Biochemist: The target is a DinB family protein from Actinomycetota: MDRDALLGREDEAWSAFVDAFAGLPDDRREVEGVVPGWSVKDLVWHCGYWADYVGDVLERISAGQPEPPDQDWEALNTMVAEDGKRLPWDEVIVAAERGRDRARAALIAMSDVTDAAASEFTDETFDHYEEHTAEIAAFAAAGKG

The starting antibody Fv, numbered sequentially along each chain, is: VH: QVQLQESGPGLVKPSETLSLTCTVSGFSPSSYRDHWVRQAPGKGLEWLGVINSNGRTFYNTPFTSRLTISVDTSKNQFSLKLSSVTAADTAVYYCARGGFYSIKHWGQGTLVTVSS VL: EIVLTQSPDFQSVTPKEKVTITCRASQSIDDNLHWYQQKPDQSPKLLIKHVDIKESGIPSRFSGSGSGTDFTLTINSLEAEDAATYYCQQSNTDPWTFGQGTKLEIK

Structure prediction before any mutation:
């Protein structure tokens, strides 16, 4: 999949992700249980964080720098989620859009989209958005009952 | 790097329960699903089931009455129990960890023989 | 359940030749088709996800194509180390399913 196809696929998945929560009443955005311990707001923050992360990875690849070291990603997810819980919805959505924008800009700026860059971008953008879109859609449907 | 290792008895008697544990070490991606896949000798890969990050399971249709997949987060382990086994359940059993769409990390596999 | 049918089941091939393996789904699976290589006595290895996105470290001779119901794995200049069984896998619908496998042997 070339750069334009990756960008198009990401845009399609992001649009579906936004649509999944755009219709939710304000009082449901912070209700935990979309996945254990997390709300829609937590998932939006989480997706934005990982989009920002892959932006950093792609920027490093472009600069010939080492990728970030392996770490306890589950522990990182927990710490990141705690930070996002302190923020209001409006700040969380702006931060998530910035993370998305960084990922896209990093891919656009690459002179060569390597297999590693394409694979990382896939994992942390449209695959990741689509996973949580499915969870949010299930949560929205359950709340109507 | 994520590493997965299957453990459990290599020999199980017919009608008994096959029980395997997968121990996960190293660091995984941001989200994941945990799978069991098996391969009878000389045959193809057969997907048994999965446990998702939300704790929900999905079992392949032939196994819905016999299969249980569970997780022990305190030990960084997930497990397989397959009840009422027959010779047809003789296979190499793989534990695996992947993302939402594919399976990137595989254990080395462990042969389980069902025999009297 | 979505059935994946691979072709051929077996192929004996000469090094440096082009090899094509097909996978046909019983219904549309969009781009949710992935390819694995399993060398003798080894675990499966993910080669390609979403039809044509190669995993890091996969040689350039491997490529994937297709959409909907018809998918292809191509090895453009076969090397001896490519002797393995190749599987397609779909993740469009639970349960996930594998094709029956295509075994490649090198002459």
């Amino acid at each position: 999949m070339d750069r334009d196809a990756l960008l198009g696929r990401e845009d399609e998945a992001w649009s579906a992700f936004v649509d999944a929560f755009a219709g939710l009443p304000d009082d449901r955005r912070e209700v935990e249980g979309v996945v254990p311990g997390w709300s829609v707001k937590d998932l939006v923050w989480h997706c934005g964080y990982w989009a920002d992360y892959v932006g950093d990875v792609l920027e490093r690849i472009s600069a010939g720098q080492p990728e970030p070291p392996d770490q306890d990603w589950e522990a990182l997810n927990t710490m990141v989620a705690e930070d996002g819980k302190r923020l209001p919805w409006d700040e969380v959505i702006v931060a998530a859009e910035r993370g998305r924008d960084r990922a896209r800009a990093a891919l656009i700026a690459m002179s060569d989209v390597t297999d590693a860059a394409a694979s990382e971008f896939t994992d942390e953008t449209f695959d990741h958005y689509e996973e949580h879109t499915a969870e949010i859609a299930a949560f929205a449907a359950a709340g109507k009952g | 790097q994520v590493q997965l290792q299957e453990s459990g008895p290599g020999l199980v008697k017919p009608s008994e329960t096959l029980s395997l544990t997968c121990t996960v070490s190293g660091f995984s991606p941001s989200s994941y699903r945990d799978h069991w896949v098996r391969q009878a000798p000389g045959k193809g890969l057969e997907w048994l089931g999965v446990i998702n990050s939300n704790g929900r399971t999905f079992y392949n249709t032939p196994f819905t009455s016999r299969l249980t997949i569970s997780v022990d987060t305190s030990k960084n382990q997930f497990s397989l129990k397959l009840s009422s086994v027959t010779a047809a359940d003789t296979a190499v059993y793989y534990c695996a960890r992947g993302g939402f769409y594919s399976i990137k990390h595989w254990g080395q596999g462990t042969l389980v023989t069902v025999s009297s | 359940e979505i059935v994946l049918t691979q072709s051929p089941d077996f192929q004996s091939v000469t090094p440096k030749e082009k090899v094509t393996i097909t996978c046909r789904a019983s219904q549309s699976i969009d781009d949710n088709l992935h390819w694995y290589q399993q060398k003798p006595d080894q675990s499966p290895k993910l080669l390609i996800k979403h039809v044509d996105i190669k995993e890091s470290g996969i040689p350039s001779r491997f490529s994937g194509s297709g959409s909907g119901t018809d998918f292809t794995l191509t090895i453009n200049s076969l090397e001896a180390e490519d002797a393995a069984t190749y599987y397609c896998q779909q993740s469009n619908t639970d349960p996930w399913t594998f094709g029956q496998g295509t075994k490649l042997e090198i002459k």

Structural biologist: The structures and effects I describe are a prediction model's expectations, not measurements, and real binding may differ.

Biochemist: The first mutant combines VH S30L, VH F100K and VL K49N. What's your best estimate: does it strengthen, weaken or preserve binding?

Structural biologist: VH S30 touches target W50 and N77, and VH F100 rests against target E131. VL K49 contacts target S119 and T122 and forms a salt bridge with D123. The mutant weakens binding greatly, by this estimate. No reliable bound arrangement emerges, and I can't single out one substitution.

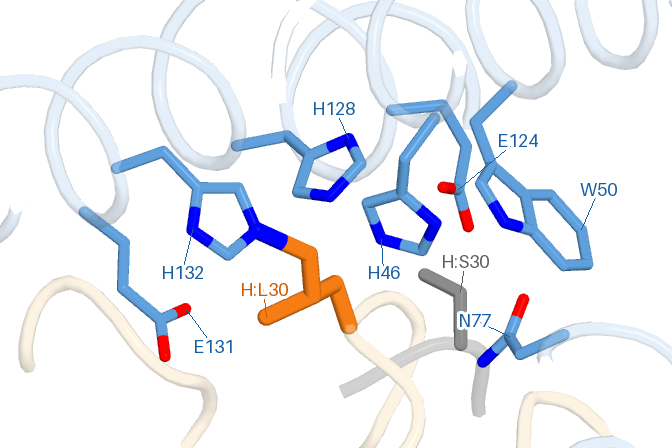
VH S30L near target W50 and N77, with the old side chain gray, the new one orange and target residues blue. In every panel, a dashed line is a polar contact in that particular model; some don't hold up in repeat predictions, and the text doesn't count them.

Biochemist: Is VL H50V, in CDR-L2, harmful or helpful?

Structural biologist: The histidine lies against target D127 and hydrogen-bonds to it. Replacing it is very harmful, the prediction suggests, and leaves the antibody's placement uncertain. Valine cannot donate a side-chain hydrogen bond, so that carboxylate probably loses a needed partner.

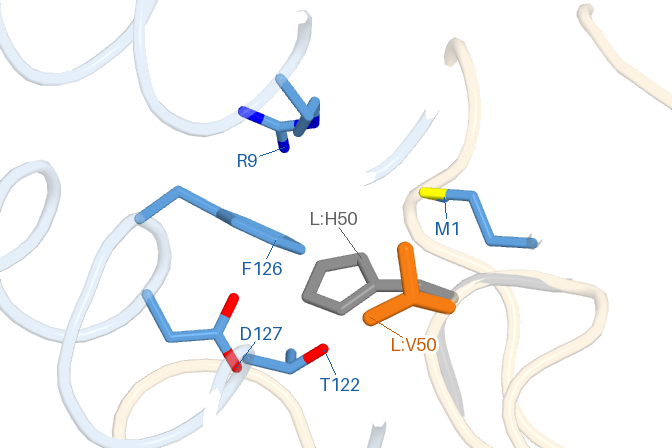
VL H50V, overlaid on the earlier design's pose, near target R9 and D127.

Biochemist: Would I regret ordering VH Y101F, in CDR-H3?

Structural biologist: The tyrosine touches target D127 and E130, hydrogen-bonding to the latter. You probably would; predicted binding gets much worse. The complex has no dependable geometry. Since only a hydroxyl is removed, I infer that a polar group near target E130 matters.

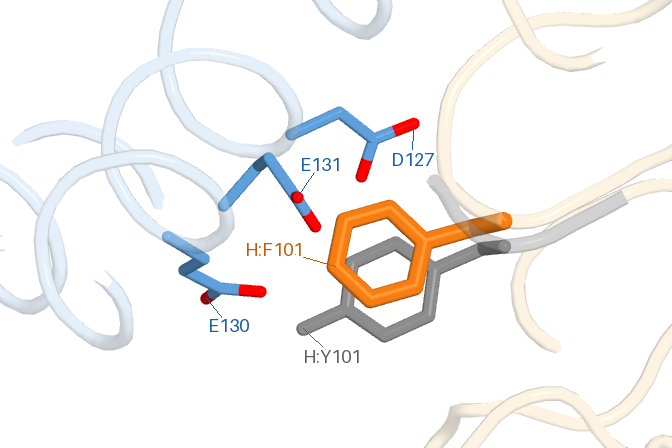
VH Y101F beside target D127, E130 and E131.

Biochemist: Would you estimate that VH S31T, in CDR-H1, strengthens, weakens or preserves binding?

Structural biologist: The serine hydrogen-bonds to target E131. Threonine weakens binding, by this estimate. It keeps that bond, so the contacts don't explain the loss, although the extra methyl may fit poorly.

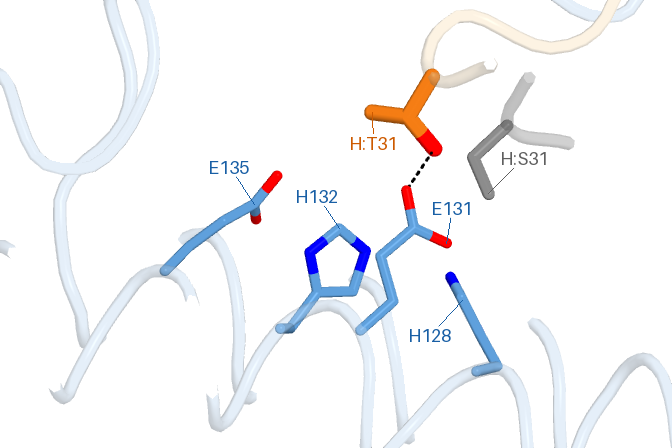
VH S31T near target H128, E131 and H132.

Biochemist: Is combining VH S30L, VH F100N and VL D52M harmful or helpful?

Structural biologist: VH S30 meets target W50 and N77, VH F100 meets target E131, and VL D52 meets target M1. The combination is predicted to be very harmful, so we keep the starting design. Its new contacts are too uncertain to describe. Both triple mutants so far introduce VH L30 and remove the ring at VH 100, but neither separates those effects.

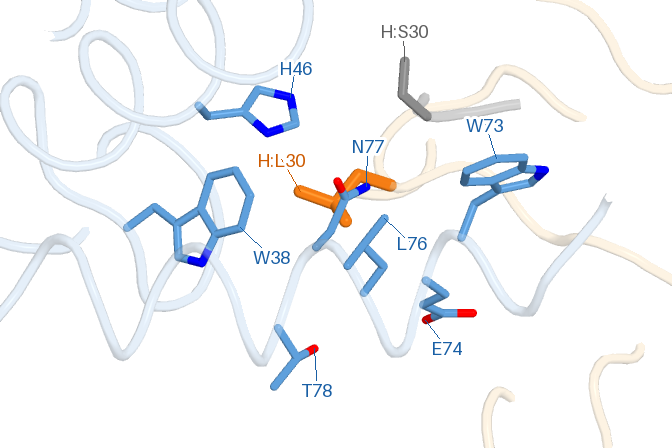
VH S30L, overlaid on the earlier design's pose, near target H46, W73 and N77.

Biochemist: Is VH F100Y something I'd regret ordering, binding-wise?

Structural biologist: This CDR-H3 phenylalanine leans on target E131. No, the substitution improves predicted binding and gives the best design so far. Tyrosine touches both E130 and E131 on the target, though VH N54 loses contact with target P36. A ring with a polar tip may suit this acidic helix better.

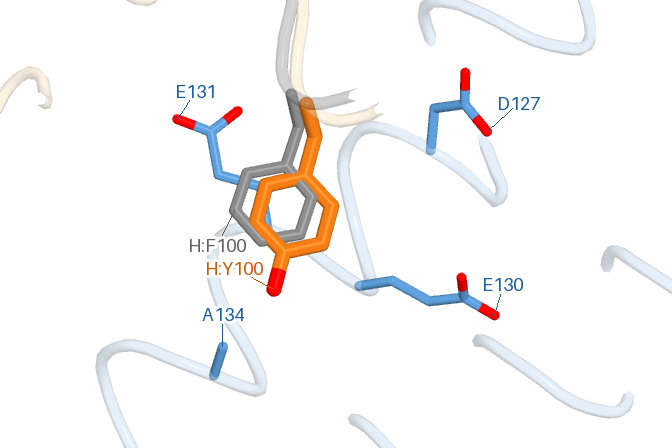
VH F100Y beside target D127, E130 and E131.

Biochemist: On that background, do you expect VH S30I, S31D and G99K together to strengthen, weaken or preserve binding?

Structural biologist: Here VH S30 touches target W50 and hydrogen-bonds to N77 and E124. VH S31 bonds to target E131, while VH G99 has no stable partner. They strengthen binding, by this estimate, and all three carry forward.

VH I30 nestles against target W50, W73 and N77. VH D31 hydrogen-bonds to target H46, H128 and H132, and VH K99 forms a salt bridge with target E124. VH R33 also gains a bridge to target E131, while VH Y100 trades target E130 for D123. Each new side chain seems to match its surroundings, but this mutant alone can't apportion credit.

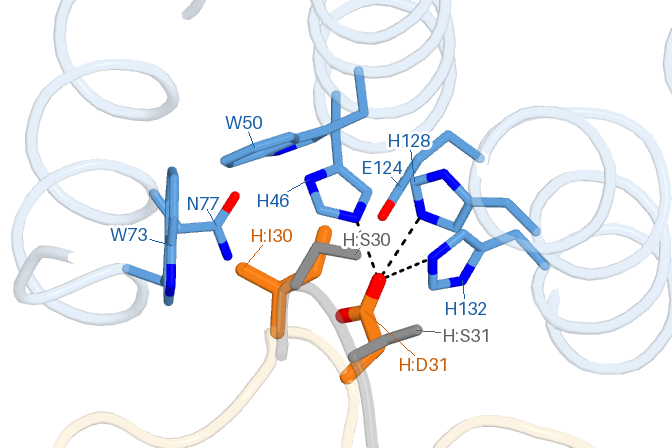
VH S30I and S31D among target H46, W50, W73, N77, H128 and H132.

Biochemist: Is VL K54H harmful or helpful?

Structural biologist: This CDR-L2 lysine forms a salt bridge with target D115. The change is harmful, going by the prediction. Histidine still touches the aspartate but loses the bridge, probably because it is shorter and mostly uncharged at neutral pH.

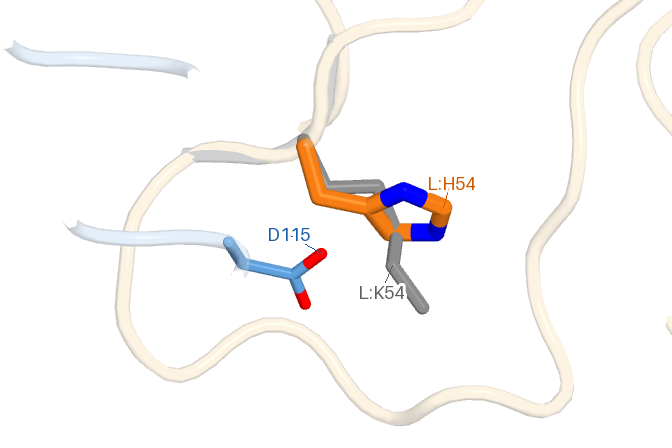
VL K54H beside target D115.

Biochemist: Would I regret ordering VL D52L?

Structural biologist: The aspartate now touches target M1 and hydrogen-bonds to its backbone. Not really; predicted binding is about the same, and the aspartate stays. Leucine keeps the contact without the hydrogen bond, suggesting that the bond adds little or that nonpolar contact compensates.

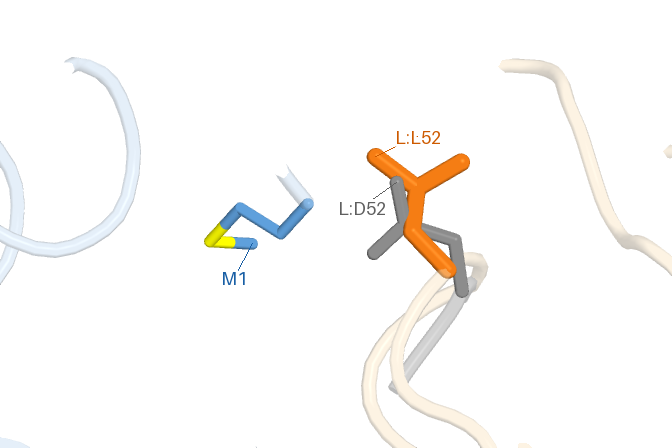
VL D52L beside target M1.

Biochemist: What's your estimate for VH I30S, D31S and Y100I together: stronger, weaker or preserved binding?

Structural biologist: VH I30 sits against target W50, W73 and N77, VH D31 engages the three target histidines, and VH Y100 spans target D123, D127, H128 and E131. Weaker, by this estimate. The serines return to their starting contacts, giving up target W73 and the histidines, and VH I100 reaches only target D127 and E131. The VH R33 salt bridge also disappears. Any of these losses could contribute.

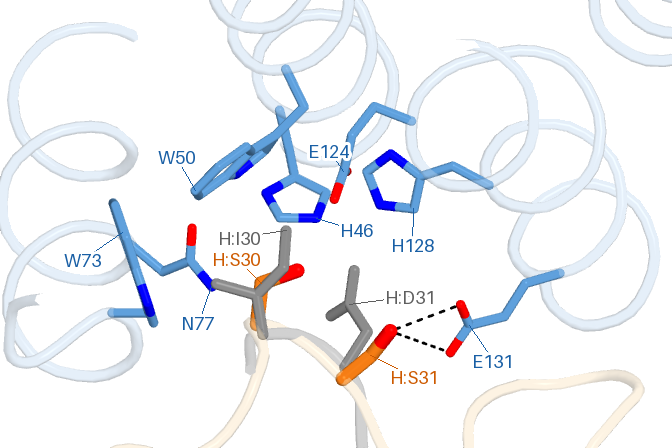
VH I30S and D31S near target H46, W50, W73 and E131.

Biochemist: Is VH Y101R harmful or helpful?

Structural biologist: In the best design so far, this tyrosine lies against target D127 and E130. Neither, according to the prediction, so tyrosine stays. Arginine still touches target D127 and forms a salt bridge with E130. Elsewhere, VH N54 gains a hydrogen bond to target E135, and VL K49 loses contact with target T122. Unlike phenylalanine, both tyrosine and arginine offer a polar tip, which may explain the tolerance.

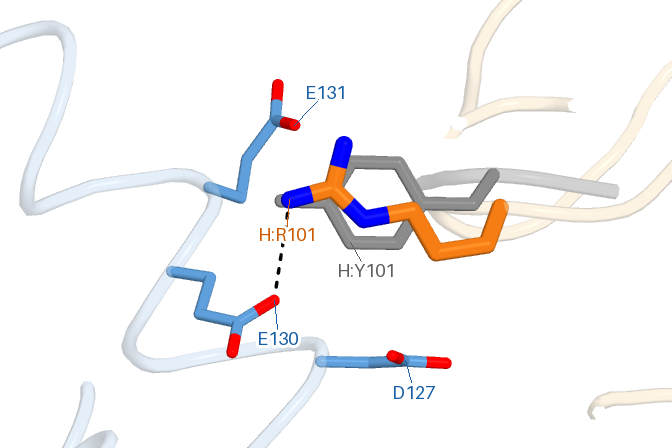
VH Y101R beside target D127, E130 and E131.

Biochemist: Is VL N32Y, in CDR-L1, an order I'd regret?

Structural biologist: The asparagine makes no lasting contact with the target. No, the substitution is expected to improve binding, and it joins the best design so far. Tyrosine hydrogen-bonds to target R9 and E130, presumably because its longer side chain spans a gap that asparagine cannot.

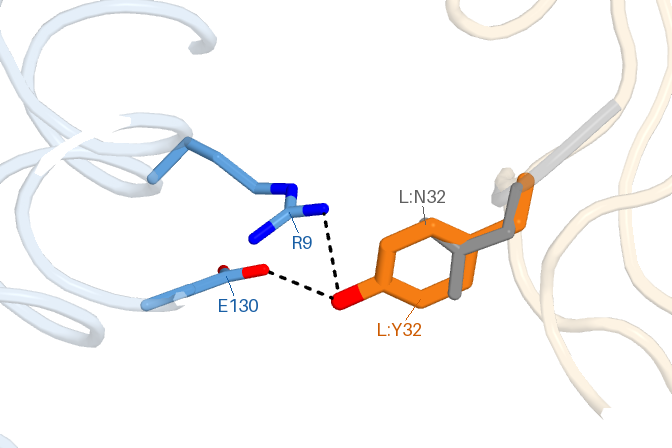
VL N32Y beside target R9 and E130.

Biochemist: Could you estimate whether VH K99T strengthens, weakens or preserves binding?

Structural biologist: That CDR-H3 lysine pairs with target E124. Threonine weakens binding sharply, by this estimate. It loses the salt bridge and only grazes target D123. VH R33 loses its bridge too, VH Y100 slips off target D123 and D127, and VH D31 sits near the like-charged target E131. The lysine seems to hold several neighboring interactions in place.

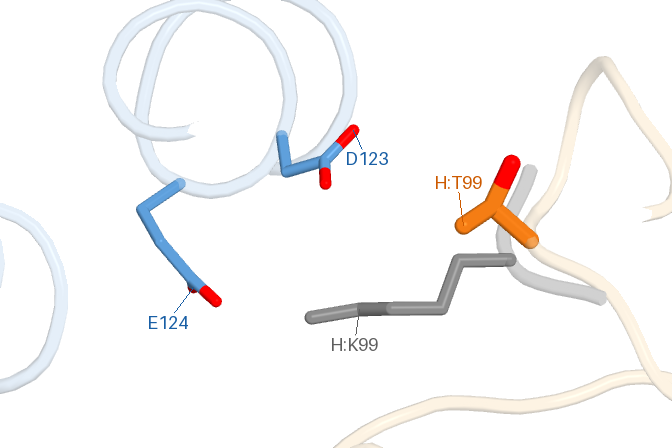
VH K99T near target D123 and E124.

Biochemist: Are VH I30S, K99N and S102T together harmful or helpful?

Structural biologist: VH I30 contacts target W50, W73 and N77, VH K99 pairs with target E124, and VH S102 has no consistent target partner. Harmful, as modelled. VH S30 meets target E74 and N77 but neither tryptophan, VH N99 hydrogen-bonds to target D123, and VH T102 remains unengaged. Losing the tryptophan contacts and the salt bridges from VH K99 and R33 plausibly costs binding, though I can't separate the contributions.

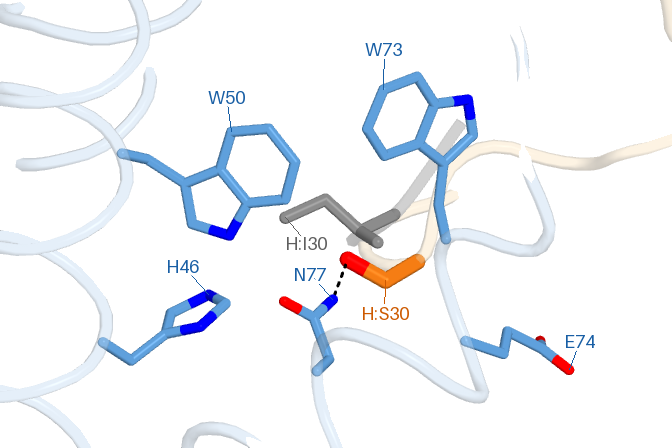
VH I30S near target W50, W73, E74 and N77.

Biochemist: Would I regret ordering VH D31S alone?

Structural biologist: The aspartate hydrogen-bonds to target H46, H128 and H132. You probably would; computed binding gets worse. Serine bonds to target E131 instead, and VH R33 loses its bridge to that residue. New contacts from VH S28 and Y100 don't make up the difference. This isolates a benefit of the aspartate, likely because its carboxylate suits the histidine cluster.

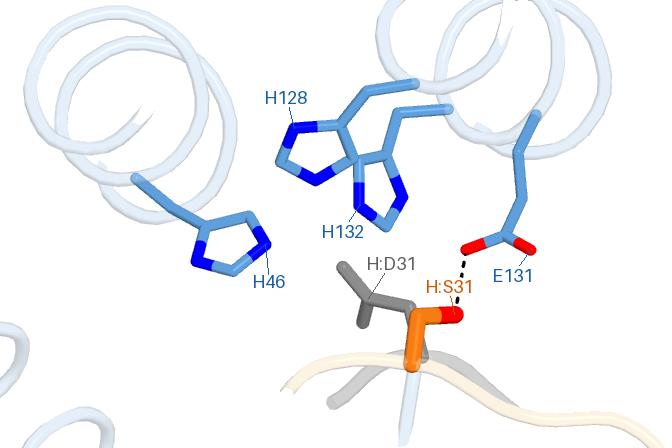
VH D31S among target H46, H128, E131 and H132.

Biochemist: Do you estimate that VH D31T, VH Y100H and VL H50K together strengthen, weaken or preserve binding?

Structural biologist: VH D31 holds the target histidines, VH Y100 covers target D123, D127, H128 and E131, and VL H50 bonds to target D127. They weaken it, by this estimate.

VH T31 merely brushes target E131 and H132, while VH H100 keeps the tyrosine's partners. VL K50 forms salt bridges with target D127 and E130 but brings its positive charge close to target R9, and VH Y101 loses its hydrogen bond to target E130. The lost bonds and the repulsion may outweigh the new bridges.

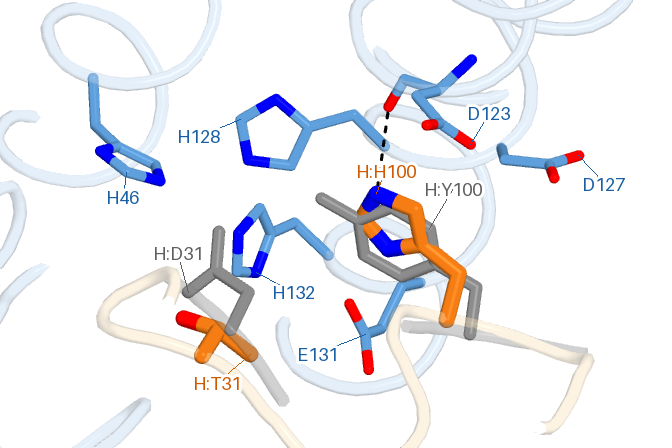
VH Y100H and D31T near target H46, D123, D127, H128, E131 and H132.

Biochemist: Is the combination of VH F27M, VH Y101F and VL D52N harmful or helpful?

Structural biologist: VH F27 lies along the target loop of D70, Q71 and D72. VH Y101 hydrogen-bonds to target E130, and VL D52 to the backbone of target M1. Very harmful, the model suggests. VH M27 and VL N52 make no persistent contacts, VH F101 touches target D127 and E130 without hydrogen bonding, and VH I30 loses both target tryptophans. VH Y101F is a likely contributor, given its effect alone, but the others may add to the damage.

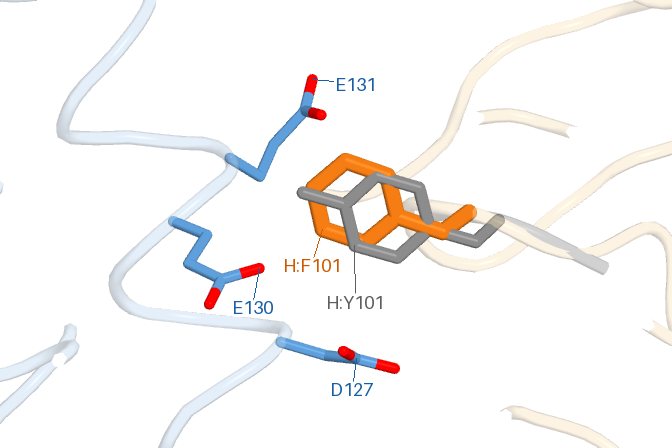
VH Y101F near target D127, E130 and E131.

Biochemist: Which design is best overall?

Structural biologist: The one carrying VH S30I, S31D, G99K and F100Y with VL N32Y. It is predicted to bind far better than the starting design, with a confidently modelled interface.

Its sequence is: VH: QVQLQESGPGLVKPSETLSLTCTVSGFSPIDYRDHWVRQAPGKGLEWLGVINSNGRTFYNTPFTSRLTISVDTSKNQFSLKLSSVTAADTAVYYCARGKYYSIKHWGQGTLVTVSS VL: EIVLTQSPDFQSVTPKEKVTITCRASQSIDDYLHWYQQKPDQSPKLLIKHVDIKESGIPSRFSGSGSGTDFTLTINSLEAEDAATYYCQQSNTDPWTFGQGTKLEIK

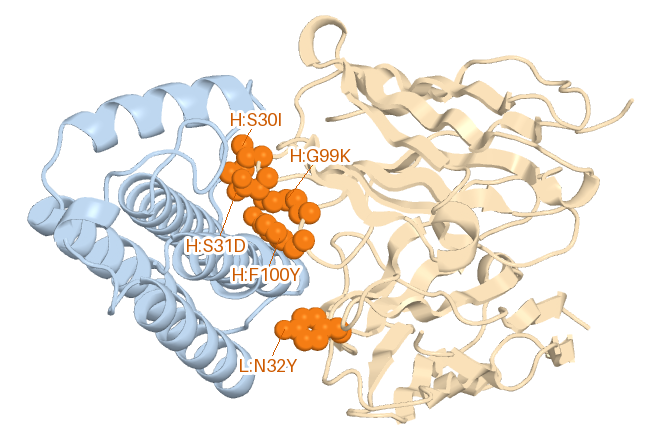
The whole final complex, with the target pale blue, the binder pale orange and side chains that differ from the start as orange spheres.

Biochemist: So what does this target want from a binder?

Structural biologist: The predictions favor positive charges and hydrogen-bond donors along its acidic helices: VH K99 for target E124, VL K54 for target D115, VL H50 for target D127, and VL Y32 for target E130 and nearby R9. They favor tyrosine at VH 100, and tyrosine or arginine at VH 101. The target's histidine cluster calls instead for aspartate at VH 31.

Hydrophobic VH I30 against the target tryptophans, aromatic VH F27 on the target loop and VL K49 beside target D123 also look worth keeping, though none is changed alone. VL 52 tolerates leucine.

The predictions argue most strongly against phenylalanine at VH 101, valine at VL 50 and threonine at VH 99, each of which takes a polar or charged partner away from a target carboxylate.